Substitutions in a minibinder against a DUF2642 protein

The target is a DUF2642 domain-containing protein from Bacillota.

Target sequence: MPWQEKIRFLIGQPVGISLTNGQGTSGVLCGTSDRKVLVIEYMYQDQFAMKQYDFYMIQDINGFPPCHNQQPLY

Starting minibinder: SEEELARLEARLERLRRRFRALRRRERQAIAALKAGDGGALRELRRVRAQIRSVIIQMMLTMYLQWRVRNQ

Computed backbone of the complex, before any changes:
């Protein structure tokens, strides 16, 4: 799974996760345990949760790209 | 360590206080918009950006707590 090679570069960072069922989520990537990806997610109000996703549920994991100076020139 | 966890918990508590204050400001800006103060839209956008930042900082702090507990 190509996204598995990205995990070591994304641990401790905010990530977006695409799931195989077409849904997505975001949070801070904690790491992996027992063939699951561990993510801290914001739920609602002041509620946060540690979520676990089996490897087979994940389509891709990406970091948030930084904004770059792509302003128009005259 | 217990010292590191205590520092992280204190940081998380400060972030929670800021989060609650930002939510109060958000509600105030929404009420001002409903009352016809169009200038409140800029305040609402600014507050929501700050809320998103605080949420990320809280998640990063919780990640660090998890790291310390699982070392």
């Amino acid at each position: 799974m190509p996204w598995q090679e990205k995990i070591r570069f994304l641990i401790g960072q905010p990530v977006g996760i695409s799931l195989t069922n077409g849904q997505g989520t975001s949070g801070v990537l904690c790491g992996t345990s027992d063939r699951k990806v561990l993510v801290i997610e914001y739920m609602y109000q002041d509620q946060f949760a540690m979520k676990q996703y089996d490897f087979y549920m994940i389509q891709d994991i990406n970091g948030f790209p930084p904004c770059h100076n792509q302003q128009p020139l005259y | 360590s217990e010292e590191e966890l205590a520092r992280l918990e204190a940081r998380l508590e400060r972030l929670r206080r800021r989060f609650r204050a930002l939510r109060r400001r958000e509600r105030q800006a929404i009420a001002a918009l409903k009352a016809g103060d169009g200038g409140a839209l800029r305040e609402l956008r600014r507050v929501r950006a700050q809320i998103r930042s605080v949420i990320i900082q809280m998640m990063l702090t919780m990640y660090l707590q998890w790291r310390v507990r699982n070392q």

Nothing here is measured in a lab: the structures are computed, and each effect is judged by how a prediction model rates the interface.

1. We begin with M59Y and M62I, both on the binder's second helix. Met59 lies against the target's strands at Gly27, Val28, Ile40, Glu41 and Phe48, and Met62 shares Ile40 and Phe48. Predicted affinity decreases sharply, so we keep the starting design. The variant has no reliable bound structure to inspect. A rigid tyrosine ring may not fit where flexible methionine does, although the two substitutions are not tested separately here.

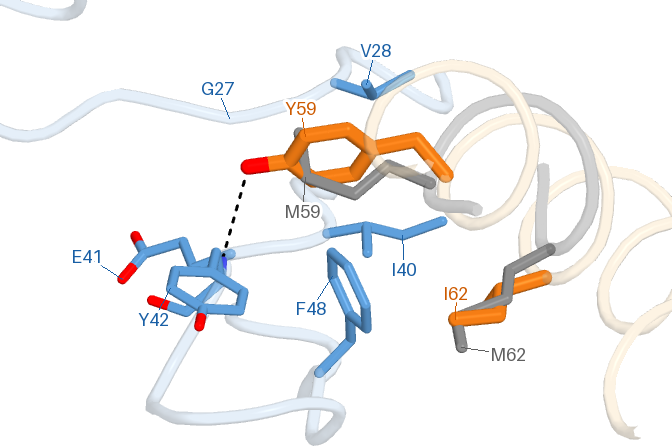
M59Y and M62I near target Val28, Ile40 and Phe48, with old side chains in gray, new ones in orange and target residues in blue. Each close-up shows one of several predicted models, with close polar atoms joined by dashes; the text follows the consensus of the predictions, so the two can differ.

2. Next comes L41R, which replaces a second-helix leucine that has no lasting contact with the target. The substitution is computed to be favorable, and this becomes the best design so far. Arg41 makes no lasting contact either, but over on the first helix, binder Arg16 gains a hydrogen bond to the backbone of target Asp46. The effect seems indirect, perhaps a shift in how the helices sit on the target.

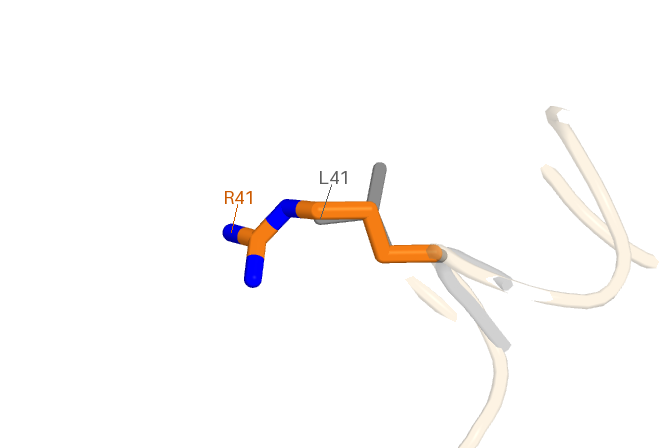
L41R, with the old binder laid onto the new pose and no target residue near enough to draw.

3. With Arg41 in place, we try A49V and M62I. Binder Ala49 does not engage the target, while Met62 rests on target Ile40 and Phe48. Predicted affinity is essentially unchanged, and neither substitution is kept. Val49 stays out of the interface, and Ile62 touches the same residues as the methionine. Position 62 apparently accepts another aliphatic side chain of similar size, which points to Tyr59 as the likelier problem in the first variant.

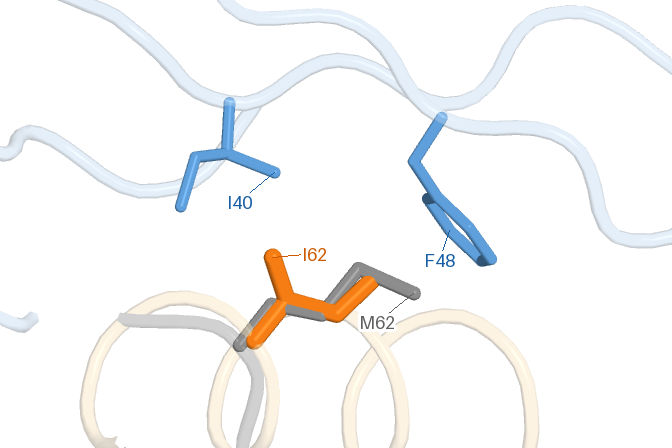
M62I beside target Ile40 and Phe48.

4. S53W and M58F put two aromatic rings on the second helix. Ser53 has no regular partner on the target, and Met58 leans on target Phe48. The pair is computed to be unfavorable and is set aside. Phe58 still reaches Phe48, and Trp53 finds no stable contact, so the contacts do not explain the loss. Added bulk at either position could be responsible.

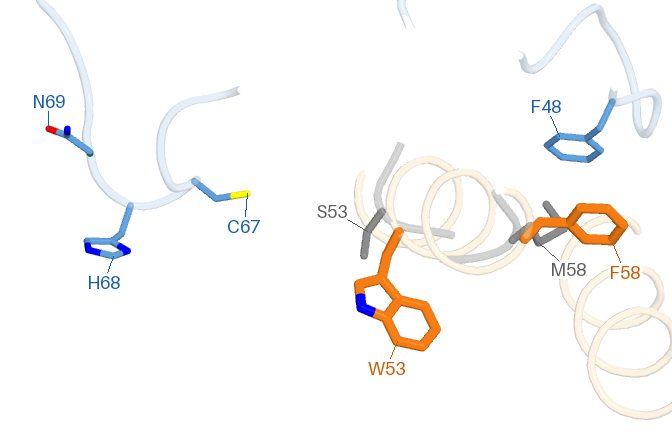
M58F and S53W with target Phe48, Cys67, His68 and Asn69.

5. Now we move to the first helix, with R16L and F19Y. Arg16 forms a salt bridge with target Asp46 as well as the hydrogen bond to its backbone, and Phe19 sits against target Tyr42, Gln45 and Asp46. There is a large decrease in predicted affinity, and we drop the variant, which cannot be placed on the target with confidence. Leucine can make neither of the arginine's polar interactions, a plausible cause, though the added hydroxyl at position 19 may also matter.

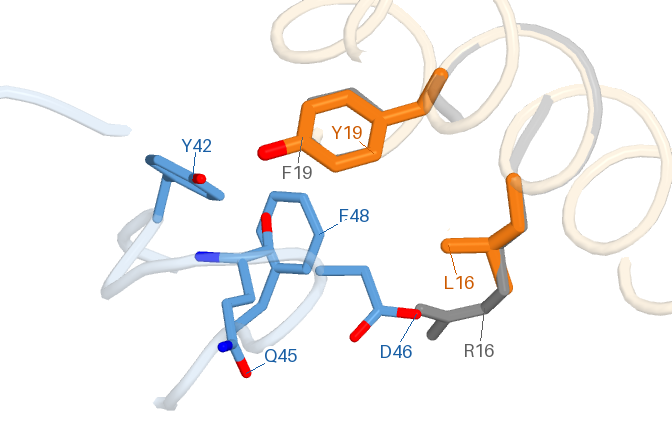
R16L and F19Y, laid onto the earlier design's pose, near target Tyr42, Gln45 and Asp46.

6. R16D and R23D reverse two charges on that same helix. Arg16 holds target Asp46, and Arg23 makes a hydrogen bond to target Tyr42. This variant is computed to be strongly unfavorable, leaving the best design so far as it is. No dependable complex emerges, but we can reason that an aspartate at 16 would repel target Asp46, and that one at 23 may be too short to reach Tyr42.

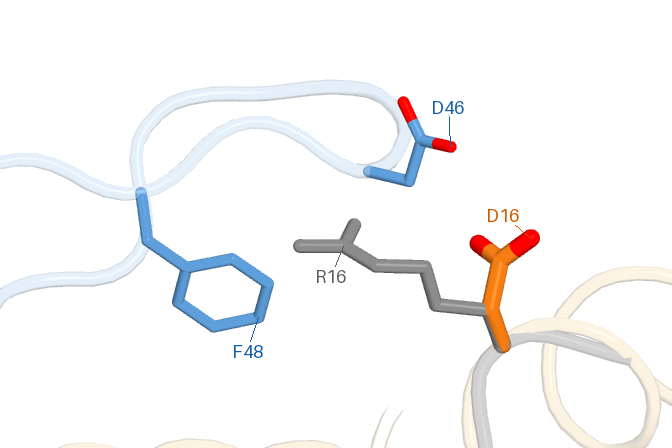
R16D, laid onto the earlier design's pose, with target Asp46 and Phe48.

7. Back on the second helix, S53T alters a serine with no steady partner, and M62F alters the methionine lying on target Ile40 and Phe48. Predicted affinity decreases greatly, and both are discarded. The binding arrangement is too uncertain to give contacts. Threonine adds only a methyl group, so suspicion falls more on Phe62, whose broad ring may sit less comfortably there than methionine or isoleucine.

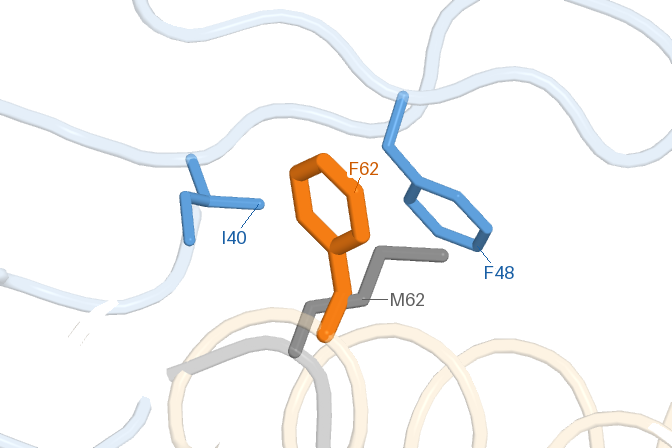
M62F next to target Ile40 and Phe48.

8. R16I changes just one residue, the binder arginine that pairs with both the side chain and the backbone of target Asp46. On its own, it is computed to be highly unfavorable, so Arg16 stays. The model no longer settles on a bound position. This variant isolates position 16: at this stage the design seems to depend on a long, positive side chain reaching the target's loop, a job that a short, branched hydrocarbon cannot do.

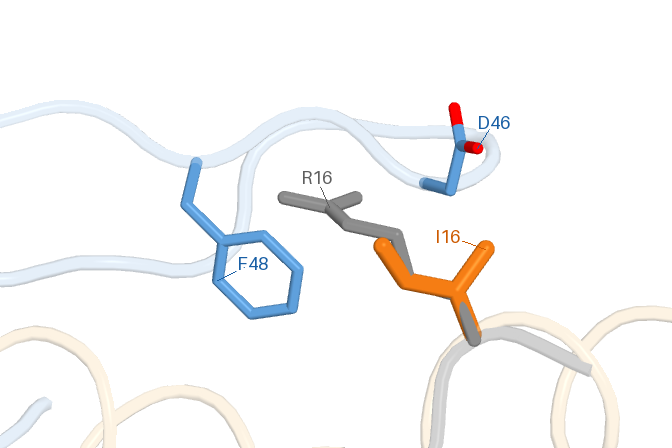
R16I, laid onto the earlier design's pose, near target Asp46 and Phe48.

9. M59R replaces the methionine that spans target Gly27, Val28, Ile40, Glu41 and Phe48. The result is a steep decrease in predicted affinity, and we retain Met59. There is no trustworthy structure of this complex. Arginine is long and flexible too, but it probably brings a charge into a largely nonpolar patch, at a cost that nearby target Glu41 does not repay.

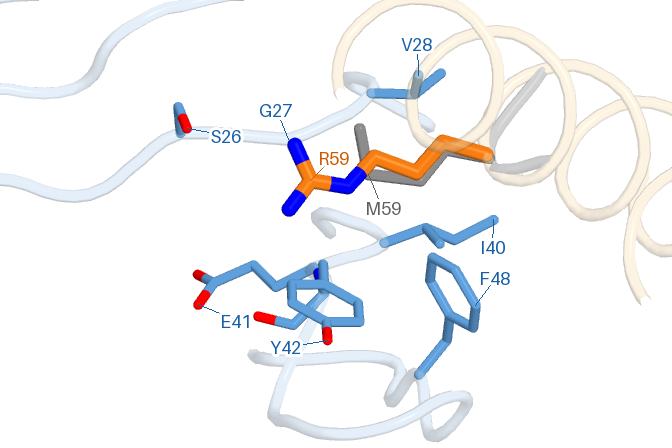
M59R, laid onto the earlier design's pose, among target Gly27, Val28, Ile40, Glu41 and Phe48.

10. R52N and S53T change neighbors on the second helix, neither of which has a persistent contact with the target. Predicted affinity increases, and both substitutions join Arg41 in the best design so far. Asn52 makes a hydrogen bond to the backbone of target Leu73 and rests against Tyr74, which binder Arg23, Arg48 and Ile51 now touch as well. Thr53 has no steady partner. Gathering in the target's C-terminal tail may help, but we cannot assign the gain to either substitution alone.

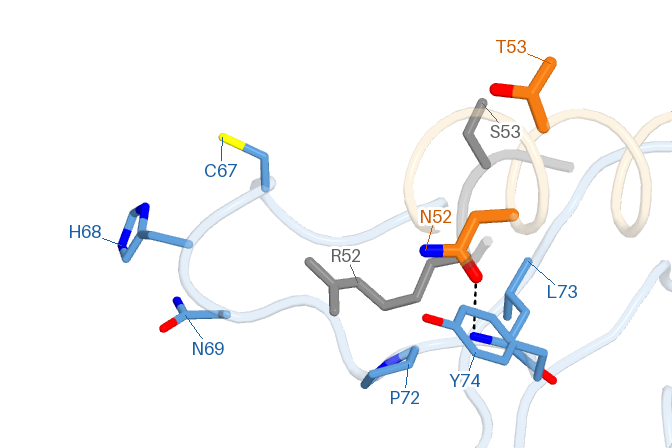
R52N and S53T with target residues including Pro72, Leu73 and Tyr74.

11. From this new base, we take R16Q with M58G. By now Arg16 only grazes target Asp46, while Met58 still lies on target Phe48. The combination is computed to be very unfavorable and goes no further. Its placement on the target is unreliable. Glycine removes the side chain that covers Phe48 and tends to destabilize a helix, and glutamine removes the positive charge near Asp46, so either could contribute.

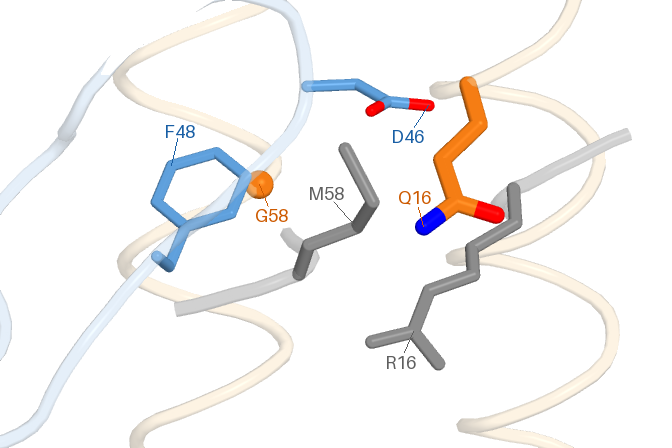
R16Q and M58G near target Asp46 and Phe48.

12. W66M acts near the end of the second helix, where Trp66 covers target Cys30 and Met50. Here predicted affinity decreases, so the tryptophan remains. Met66 keeps Cys30 but misses Met50, and farther away binder Arg23, Arg48 and Ile51 let go of target Tyr74. The wide indole ring probably bridges the two sulfur-containing residues in a way that a narrow chain cannot.

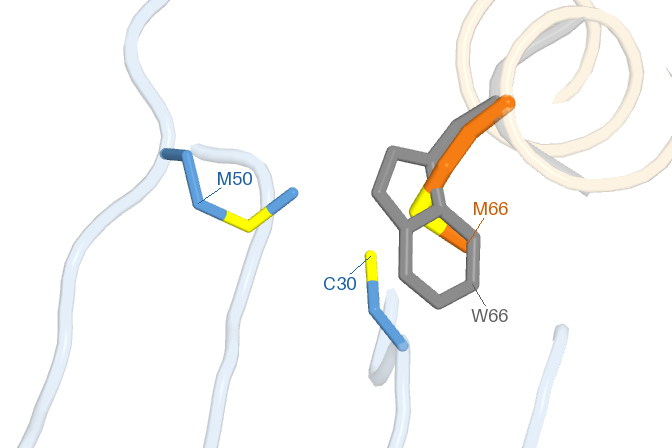
W66M, with the old binder laid onto the new pose, beside target Cys30 and Met50.

13. L33A trims a first-helix leucine that lies outside the interface, and N52R restores arginine in place of the asparagine touching target Leu73 and Tyr74. The variant is computed to be about neutral, and we stay with Leu33 and Asn52. Arg52 has no stable contact, and binder Arg23, Arg48 and Ile51 all lose Tyr74. The contacts do not explain why this costs so little, which cautions us against crediting the tenth variant's gain to Asn52 or the tail alone.

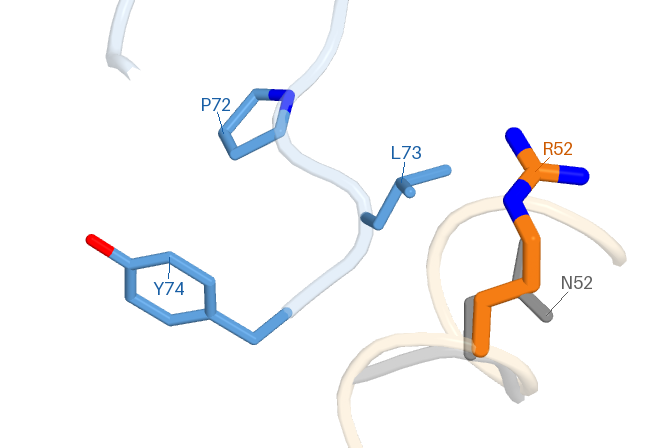
N52R with target Pro72, Leu73 and Tyr74.

14. With M59N, a small, neutral amide replaces the methionine lying across target Gly27, Val28, Ile40, Glu41 and Phe48. Predicted affinity decreases by a wide margin, and the substitution is rejected. No convincing complex is modelled. Asparagine is likely too short and too polar for this surface. Taken with tyrosine and arginine, it suggests that the site needs both the shape and the nonpolar character of methionine.

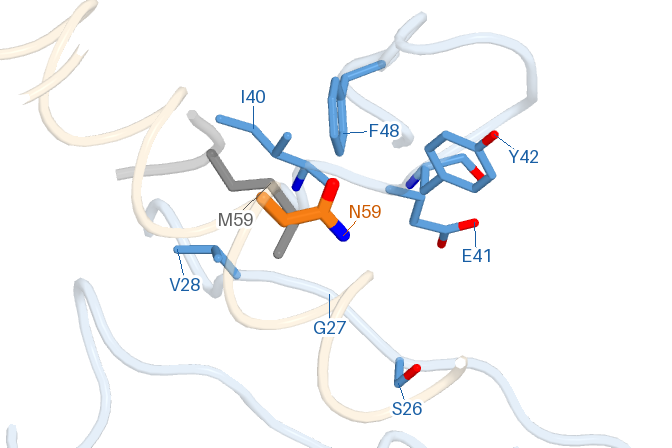
M59N among target Gly27, Val28, Ile40, Glu41 and Phe48.

15. Now consider R25K with L60Q. Arg25, on the first helix, makes no regular contact, and Leu60, on the second, touches target Val28. This pair is computed to be favorable, and we carry both forward. Gln60 keeps Val28 and adds a hydrogen bond to the backbone of target Gly12, while binder Ile56 gains contact with target Pro14. Glutamine plausibly suits this spot because its methylene groups can pack while its amide meets the backbone, though a contribution from Lys25 cannot be excluded.

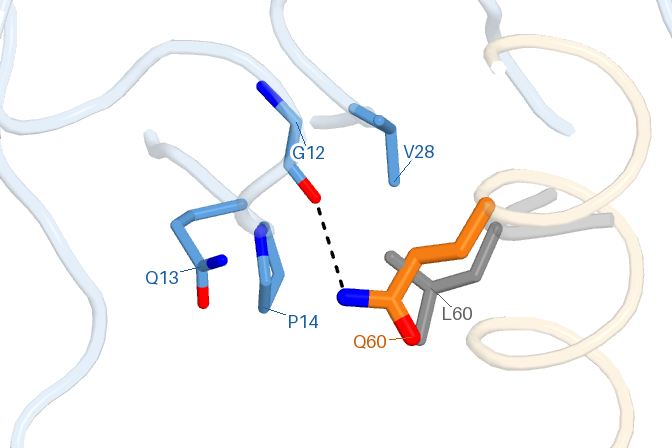
L60Q near target Gly12, Gln13, Pro14 and Val28.

16. E26Q and M62R involve both helices. In the best design so far, Glu26 lies against target Tyr74 and makes a hydrogen bond to it, and Met62 sits on target Ile40 and Phe48. We see a large decrease in predicted affinity and keep neither. Gln26 loses Tyr74, while Arg62 still touches Ile40 and Phe48. Binder Arg16 regains its salt bridge to target Asp46, but binder Arg23, Arg48 and Ile55 lose target Tyr42, Tyr74 and Phe48, respectively. A charge on the hydrophobic patch, a looser hold on the tail, or both could be the cause.

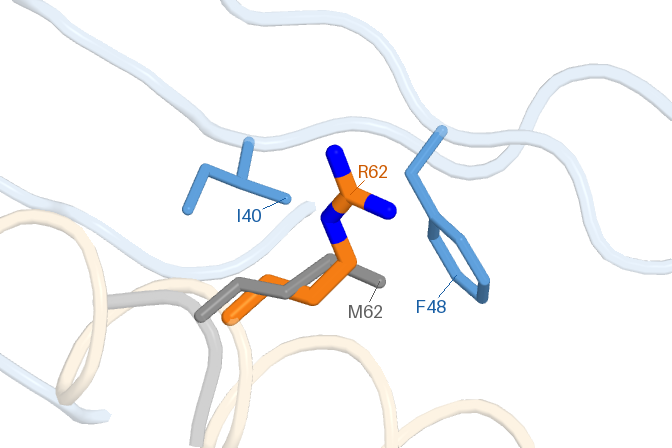
M62R beside target Ile40 and Phe48.

17. N52S comes with W66P. Asn52 currently rests on target Pro72 and Tyr74, and Trp66 on target Cys30, Leu38 and Met50. The variant is computed to be strongly unfavorable and is not adopted. Neither new residue holds a contact, and binder Glu26 and Arg48 release Tyr74. Binder Arg16 gains a salt bridge to target Asp46, and binder Arg67 a hydrogen bond to the Cys30 backbone, evidently without compensating. Proline removes the indole and may distort the helix, although serine could share the blame.

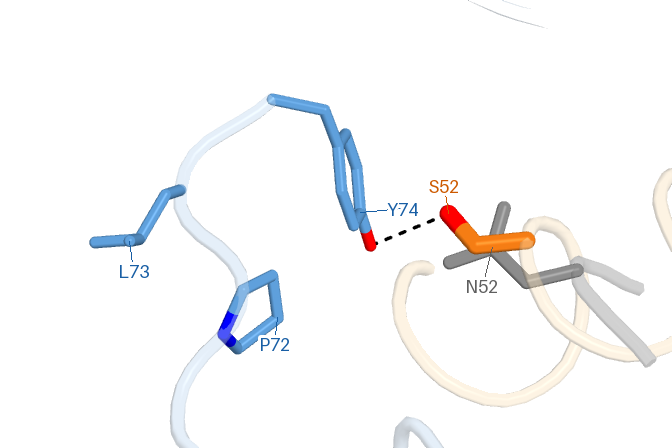
N52S with target Pro72, Leu73 and Tyr74.

18. R23L is paired with M62F. Arg23 makes a hydrogen bond to target Tyr42 and leans on Tyr74, while Met62 meets target Ile40 and Phe48. Predicted affinity decreases, and the best design so far stands. Leu23 cannot form the hydrogen bond and only brushes Tyr74, whereas Phe62 retains the methionine's partners. The lost bond is one reasonable explanation, but both variants containing Phe62 fare worse, so the ring may also fit poorly.

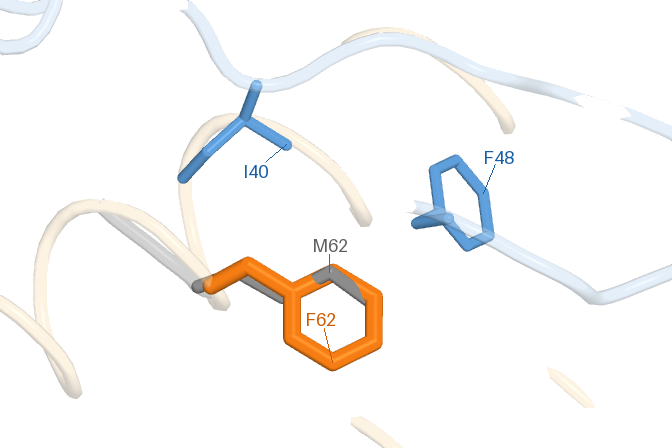
M62F against target Ile40 and Phe48.

19. R48F exchanges a second-helix arginine, which lies alongside target Tyr74, for an aromatic residue. This single substitution is computed to be highly unfavorable, and Arg48 is retained. The bound arrangement becomes uncertain, so we have no new contacts to explain it. Two rings might be expected to pack well, but the position seems to need something else that arginine offers, perhaps its reach, flexibility or charge.

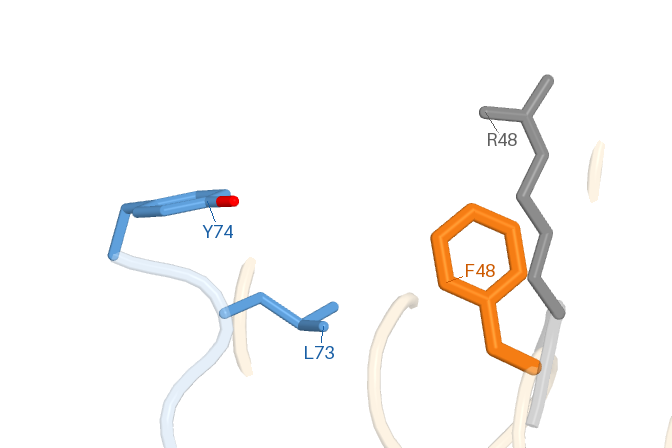
R48F near target Leu73 and Tyr74.

The best design overall is the fifteenth variant, which carries R25K, L41R, R52N, S53T and L60Q. Its predicted affinity is far higher than that of the starting design, and its interface is modelled with confidence.

Final sequence: SEEELARLEARLERLRRRFRALRRKERQAIAALKAGDGGARRELRRVRAQINTVIIQMMQTMYLQWRVRNQ

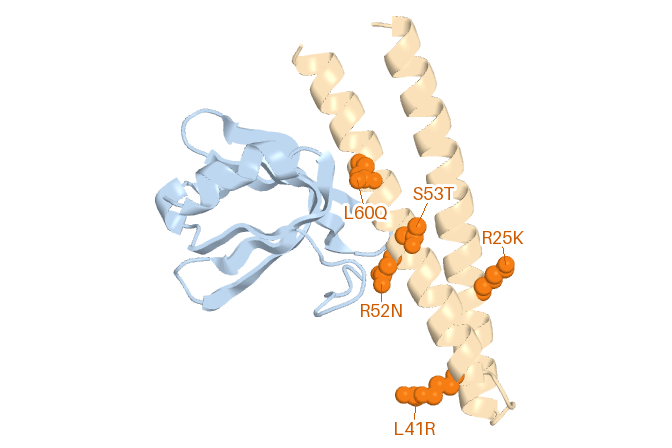
The whole final complex, with the target in pale blue, the binder in pale orange and the side chains that differ from the start as orange spheres.

So what does this target want from a binder? The predictions favor a hydrophobic helix face laid across the target's strands, around Val28, Ile40 and Phe48. On the binder, that means methionine at 59, methionine or isoleucine at 62, and a broad tryptophan at 66 to cover target Cys30, Leu38 and Met50. Binder Met58 also appears worth keeping, though it is changed only in pairs. Ile55, Ile56 and Tyr63 complete the binder's face and are never varied.

Around that core, the predictions favor polar side chains that can both pack and form hydrogen bonds: binder Gln60 at target Gly12, binder Arg23 at target Tyr42, and binder Glu26 at target Tyr74, each supported only by paired substitutions. They favor arginine at 48 beside the target's tail, at 41 away from the interface, and at 16 near target Asp46, although that last contact is not steady in the final design, where binder Phe19 covers the loop.

What the predictions disfavor is a charged, polar or aromatic replacement for binder Met59, a smaller residue at 66, phenylalanine at 48, and the loss of Arg16. With less certainty, they also argue against a ring or a charge at 62, and against glycine or proline in the helix that carries the core.